# Tuning a minibinder against a Kitasatospora conjugative transfer protein

The target is a type IV secretory system conjugative DNA transfer family protein from Kitasatospora.

Target sequence: MTIHTRLIVGTTGSGKTYRLRQLAAQHAADPTVTVWAISPYNELTDTDHHTSPDGAERMLAAALALVEQRRTHGPEHQPTPHEPHLRILVDEVEQVLRQPEAGRMLLQLALTGRPAAVDTVLTASTHRLDLWPLALRDLLADDTEHLPRPHPYTED

Starting binder: MSIFDEIWDELLEANPVEEEVAEIYREIVERLKGRVPEKRARLLPPFKEYADFVVEEMRRKGLLRRR

Modelled complex:
């Protein structure tokens, strides 16, 4: 898998959701990747499973359970069509972070998931990243992409 | 709606005592694996680790029937 961006930051209208849709489309042709999505919108429904922020804990817990299961089989999981890489797209992650348990699960996935072939790609529209758990922000710092602001007339 | 929400909804409808959750969860997952395309069946939750989460969540929310 060649995509290394883990956090995409940009204001409303900057293309964050479109980037997630592009990622989902790229992965749809790859039998070794399964994509799940958490989004407050109905724009990521082309993924294998999707839910709203209210359902995030259940989906993230399943991902963490998979990480734990895969960890018992060795130090690193190699994706196959029967045991694929799991990528979870989390659009507007601030809505998920308002739930303390979901926030802890995201941090745990970020810390432990990559050797188990489980990761996340998050989007954020706020420049108030100082409200995030510091450990999560620091962990993602080198893998953050900032999208340019849209033209003023498209900021409705 | 995610498959995980469907599992949760069926568990709530079953109104289990704590000791029943793992078996009911297993039965639900096995049935759902037989009803969805392979692509959606992949990575359905590991039975034990996710069952433990479900038990704890139901306990925390007061959703288990008392013996």

All structures and binding outcomes here are predictions from a modeled interface, not measurements.

## Helix 1 and the contacts around it

The first variant is F4M/K39E. The binder's Phe4, in helix 1, rests against target Trp36, Met59 and Ala62, while Lys39, in helix 3, forms a salt bridge with target Asp48. Predicted binding is weaker than for the starting design. Met4 keeps the ring's partners, but Glu39 has no steady contact. Repulsion from Asp48 is plausible, though either mutation could contribute.

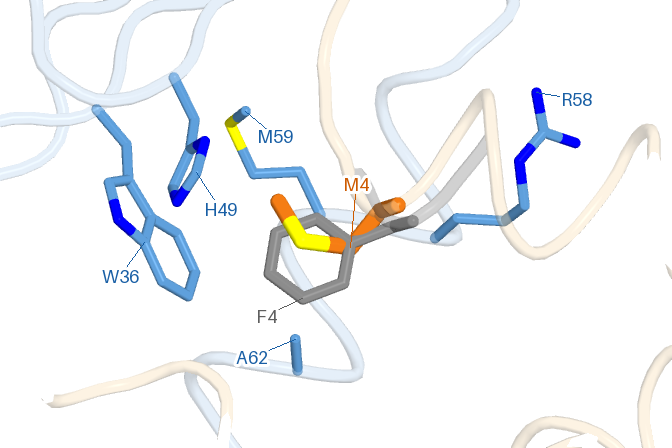
F4M near target Trp36, Met59 and Ala62, with the old side chain gray, the new one orange and target residues blue. Only one of the repeated predictions is pictured each time, with dashes for its possible hydrogen bonds; the description keeps to bonds found in a majority of the models.

F4M/F53V pairs the same Phe4 mutation with one in helix 4, where Phe53 lies against target Arg58, Ala61 and Met105. By the model, this variant is far less likely to bind. It cannot be placed reliably on the target, perhaps because losing both rings removes too much nonpolar surface.

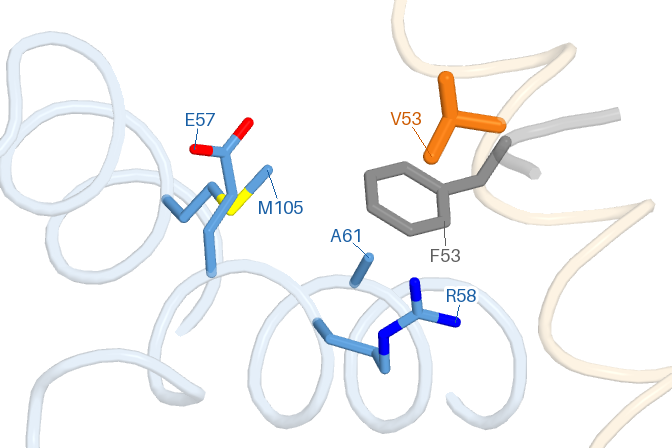
F53V beside target Arg58, Ala61 and Met105.

In I3N/R40E, both original residues touch target His49, and Arg40 also hydrogen-bonds to it through the backbone. Predicted binding is much weaker, with no dependable bound arrangement. Asn3 may offer the histidine a poorer surface, and Glu40 may be repelled by target Asp48.

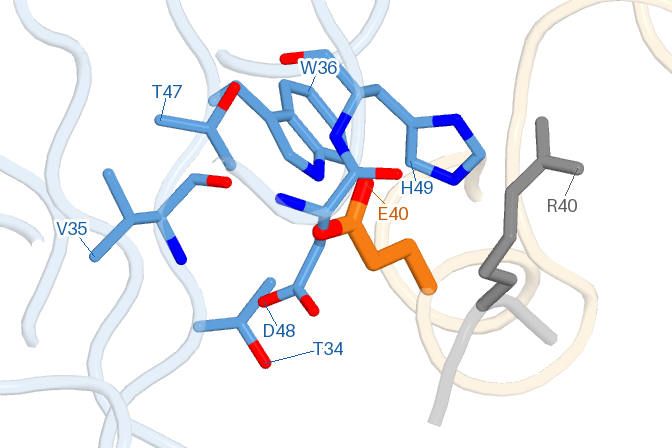
R40E, overlaid on the earlier design's pose, near target Trp36, Asp48 and His49.

D5H replaces a helix 1 aspartate that hydrogen-bonds to target Thr51 and pairs with the charge of target Arg58. The model predicts weaker binding. His5 only grazes these residues, and binder Ser2 loses its backbone hydrogen bond with target His50. A mostly neutral histidine probably cannot stand in for the negative charge.

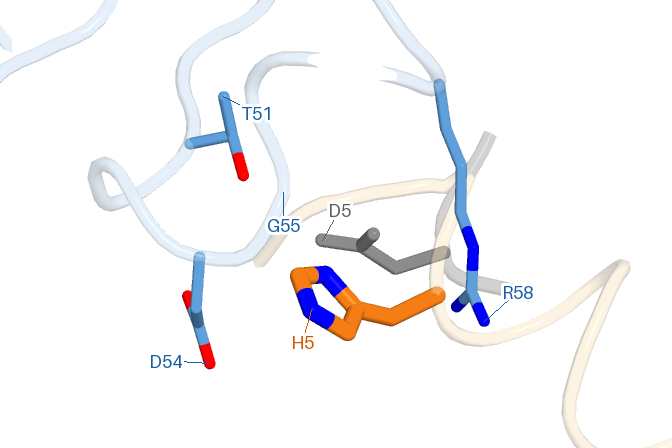
D5H among target Thr51, Asp54, Gly55 and Arg58.

## Helices 3 and 4 and the loop between them

R40M, still on the starting design, changes the helix 3 arginine that meets target His49. Predicted binding is stronger, and this becomes the running best. Met40 touches target Trp36 as well as His49, and the backbone hydrogen bond to His49 now comes from binder Ile3. Although binder Ser2 and Arg42 lose some contacts, a flexible, uncharged side chain seems to suit these aromatic rings better.

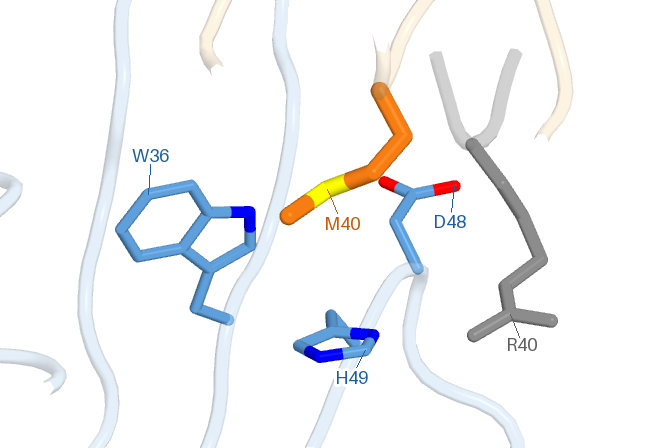
R40M next to target Trp36, Asp48 and His49.

Y50S/F53L alters helix 4. Tyr50 hydrogen-bonds to the backbone of target Arg58 and covers target Ala61, Ala62 and Ala65, while Phe53 meets target Arg58, Ala61 and Met105. The variant is less likely to bind than the running best, by the model. Ser50 just brushes Ala65, and Leu53 rests on that alanine alone. Alanines leave a shallow nonpolar surface, which broad rings probably cover best.

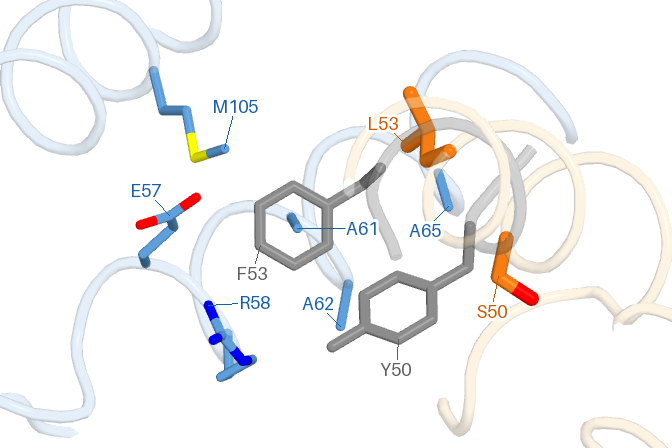
Y50S/F53L opposite target Arg58, Ala61, Ala62, Ala65 and Met105.

L43K/E49H changes Leu43, which nestles among target Thr34, Trp36, Leu66 and Pro84, and Glu49, which touches target Ala65 and Glu68. Predicted binding weakens sharply, and no convincing complex emerges. Burying a lysine's charge in largely nonpolar surroundings is a likely cost, but the effect of E49H cannot be separated out.

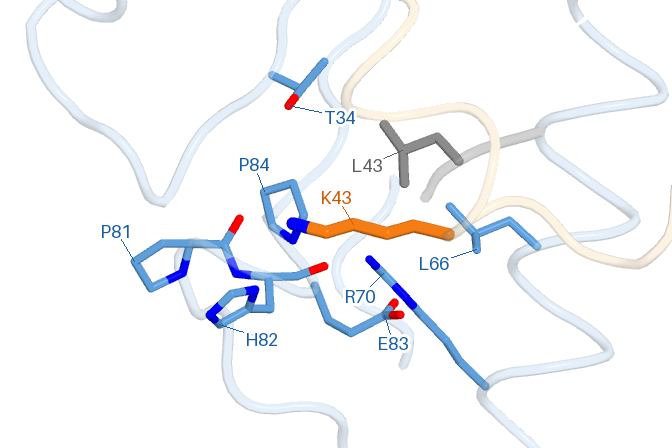
L43K, superimposed on the earlier design's pose, near target Thr34, Leu66 and Pro84.

K39Y/M40F puts aromatic rings on helix 3. Lys39 pairs with target Asp48, touches target Thr34 and hydrogen-bonds to the backbone of target Val33, while Met40 lies against target Trp36 and His49. The result is much weaker predicted binding. Phe40 keeps the methionine's partners, whereas Tyr39 makes only glancing contact, which points toward the loss of the lysine's polar bonds.

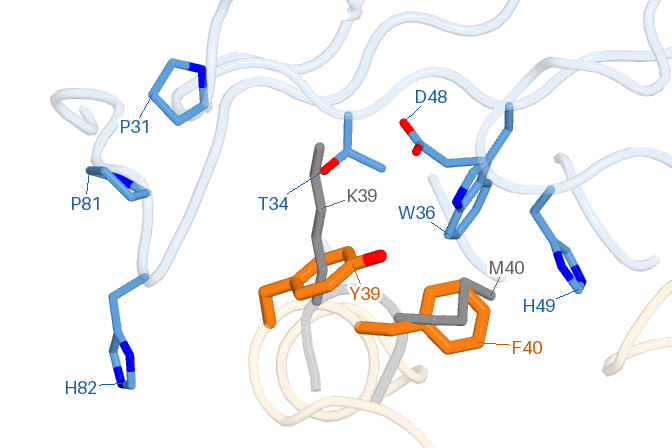
K39Y/M40F with target Thr34, Trp36, Asp48 and His49.

D5Y/P46Y replaces Asp5, the salt-bridge partner of target Arg58, and Pro46, a loop residue with no steady target contact. The model finds binding far less likely and settles on no clear placement. Tyr5 cannot supply the charge, and removing the proline may loosen the loop leading into helix 4.

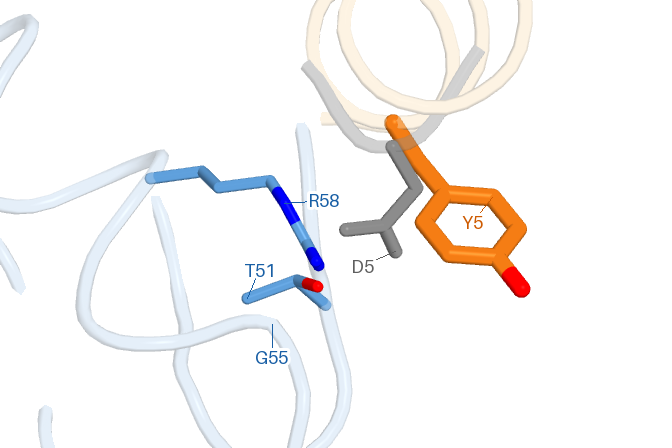
D5Y, laid over the earlier design's pose, near target Thr51, Gly55 and Arg58.

Next comes R42K/F47E. Arg42 touches and hydrogen-bonds to target His82, while Phe47, in helix 4, has no lasting contact with the target. Predicted binding strengthens, so both mutations join R40M in the running best. Lys42 stays against His82 and hydrogen-bonds to the backbone of target Pro81, and Glu47 has no steady partner. Binder Pro46 and Glu49 gain target Leu66 and Gln69 respectively, though Tyr50 loses its hydrogen bond. Lysine may fit this target loop better, but F47E could also act indirectly.

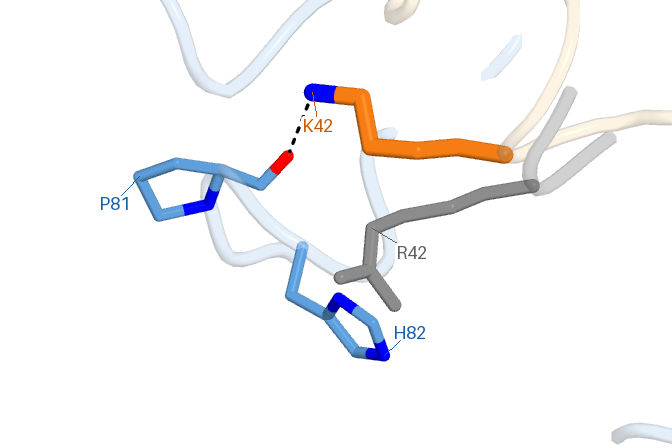
R42K beside target Pro81 and His82.

K39R/E49F changes the lysine paired with target Asp48 and the glutamate lying along target Ala65, Glu68 and Gln69. Binding is predicted to be much weaker, and the complex is too uncertain for contacts to explain why. Arginine retains the charge, so its shape or the new ring at position 49 may be responsible.

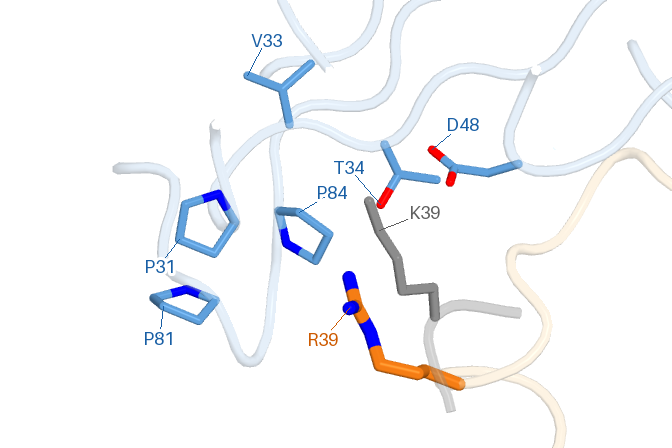
K39R, overlaid on the earlier design's pose, near target Val33, Thr34 and Asp48.

## The target helix and the loop beyond it

W8Y/E49Y swaps Trp8, which leans on target Arg58 from helix 1, and the same Glu49 beside target Ala65, Glu68 and Gln69. This variant is more likely to bind, by the model, and becomes the running best. Tyr8 keeps the Arg58 contact, while Tyr49 retains the glutamate's partners and reaches target Thr72. Binder Tyr50 regains its hydrogen bond and Phe53 adds target Leu64, though Phe4 and Pro46 lose some contacts. Broader coverage of the target helix may explain the gain, but neither mutation is tested alone.

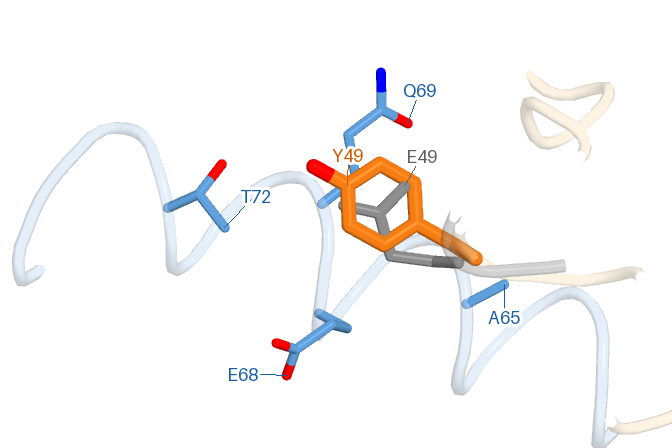
E49Y along target Ala65, Glu68, Gln69 and Thr72.

K42R restores arginine where Lys42 meets target His82 and the backbone of target Pro81. Predicted binding falls steeply, leaving no trustworthy pose. Earlier designs docked with Arg42, so the preference for lysine seems to depend on the other mutations now present.

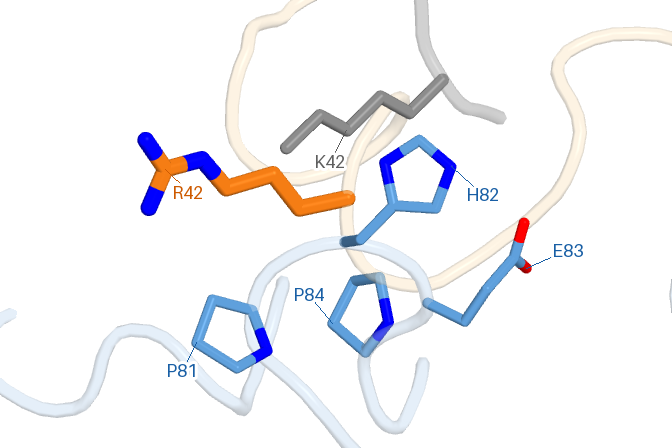
K42R, superimposed on the earlier design's pose, beside target Pro81, His82 and Pro84.

Y8L exchanges the ring resting on target Arg58 for a branched aliphatic chain. The variant is far less likely to bind, by the model, and its position is unresolved. Both tryptophan and tyrosine are accommodated here, suggesting that the arginine favors a flat aromatic face.

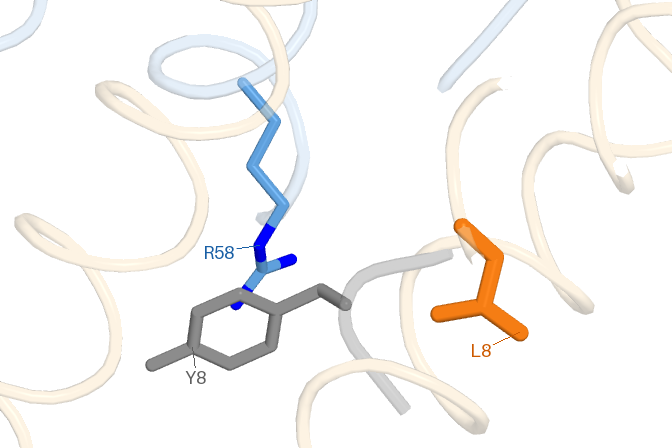
Y8L, laid over the earlier design's pose, next to target Arg58.

In I3M/Y50F, the original Ile3 touches target His49 and bonds to it through the backbone, while Tyr50 covers the target's alanine patch and bonds to the backbone of target Arg58. Much weaker binding is predicted, without a reliable structure. The missing hydroxyl may matter, but an earlier running best lacked that hydrogen bond, so I3M may share the cost.

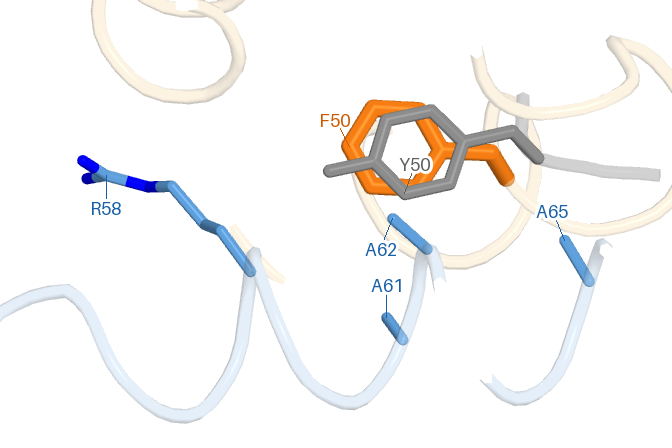
Y50F facing target Arg58, Ala61, Ala62 and Ala65.

F4W/Y8E enlarges Phe4, which sits among target Trp36, Arg58, Met59 and Ala62, and replaces the Tyr8 ring on Arg58 with an acid. Modeled binding is far weaker, and no well-defined complex appears. Tryptophan may crowd the site, and glutamate, like leucine, lacks the ring that position 8 seems to need.

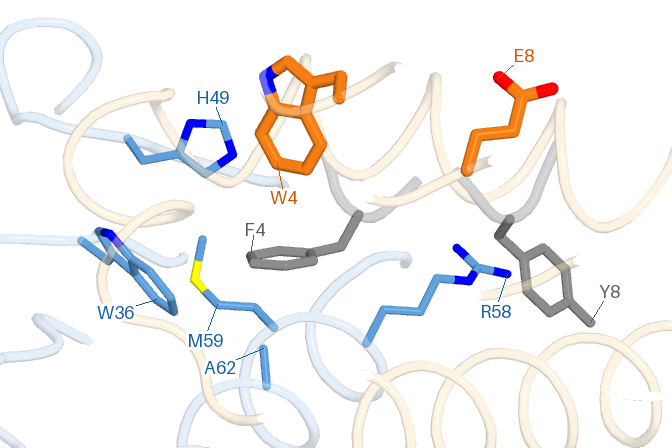
F4W/Y8E, overlaid on the earlier design's pose, with target Trp36, Arg58, Met59 and Ala62.

## The edges of the interface

Y8L/E57S changes Tyr8, on target Arg58, and binder Glu57, which forms a salt bridge with that arginine but sits near the target's own Glu57. The model rates binding far less likely and gives no firm placement. Y8L alone already causes a large loss, and any relief of charge repulsion evidently fails to offset it.

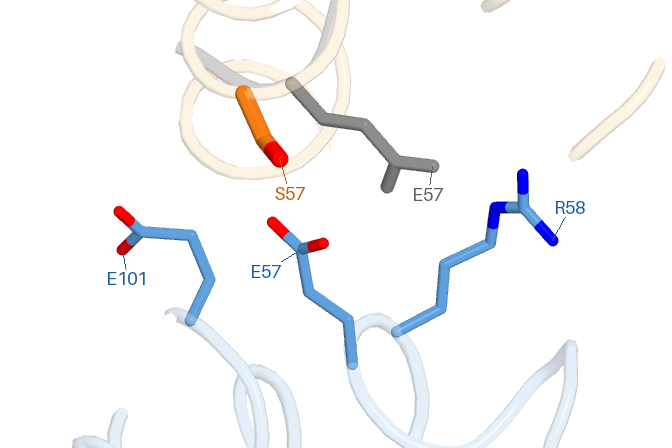
E57S, superimposed on the earlier design's pose, near target Glu57, Arg58 and Glu101.

M1N alters the binder's first residue, which only skims target His50. Predicted binding is essentially unchanged, and the running best stays. Asn1 has no steady partner and some contacts shift elsewhere, suggesting that this terminal side chain contributes little.

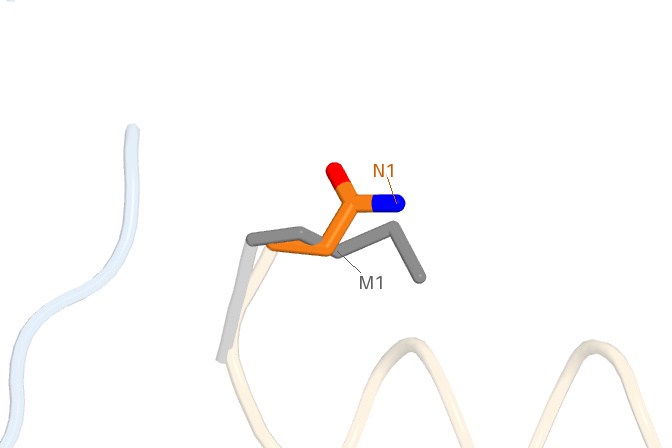
M1N, with no target residue close enough to be drawn.

M40A/E57I trims the methionine against target Trp36 and His49 and removes the binder glutamate paired with target Arg58. Predicted binding is much weaker. Ala40 scarcely reaches His49, and binder Ile3 loses its hydrogen bond there. Ile57 still touches target Glu57 and Arg58 but cannot form a salt bridge. Lost packing and lost charge may both contribute.

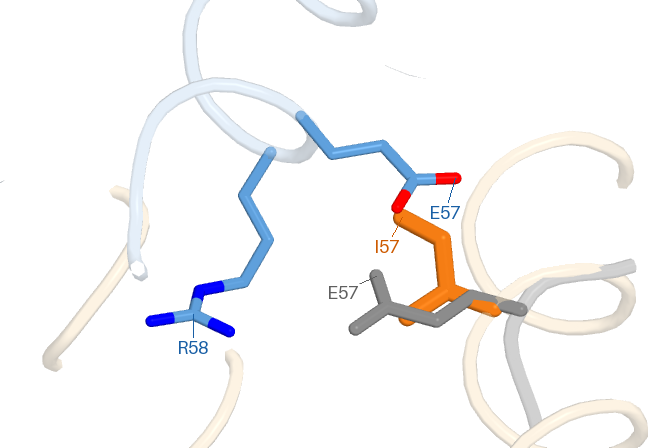
E57I beside target Glu57 and Arg58.

## What this target wants from a binder

The best design overall carries W8Y/R40M/R42K/F47E/E49Y. Its predicted binding is far stronger than that of the starting design, and its interface is modeled with confidence.

Final binder: MSIFDEIYDELLEANPVEEEVAEIYREIVERLKGRVPEKMAKLLPPEKYYADFVVEEMRRKGLLRRR

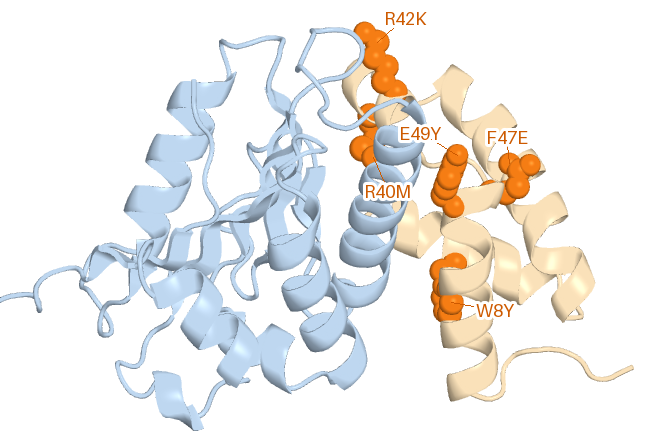
The final complex, with the target pale blue, the binder pale orange and side chains that differ from the start as orange spheres.

The predictions favor nonpolar side chains around target Trp36 and His49, supplied by binder Ile3, Phe4, Met40 and Leu43. Of these, only Met40 has its benefit shown by a single mutation. Along the target helix from Arg58 to Thr72, they favor aromatic rings: binder Tyr8, Tyr49, Tyr50 and Phe53. Charged binder residues complete the interface, with Asp5 and Glu57 pairing with target Arg58, Lys39 with target Asp48, and Lys42 reaching the backbone of target Pro81.

The predictions argue most directly against removing the acid at binder position 5 or the ring at position 8, and against restoring Arg42 in this design. Paired mutations suggest, less firmly, avoiding smaller side chains at binder positions 40, 50 and 53, a charge at 43, and acids facing target Asp48.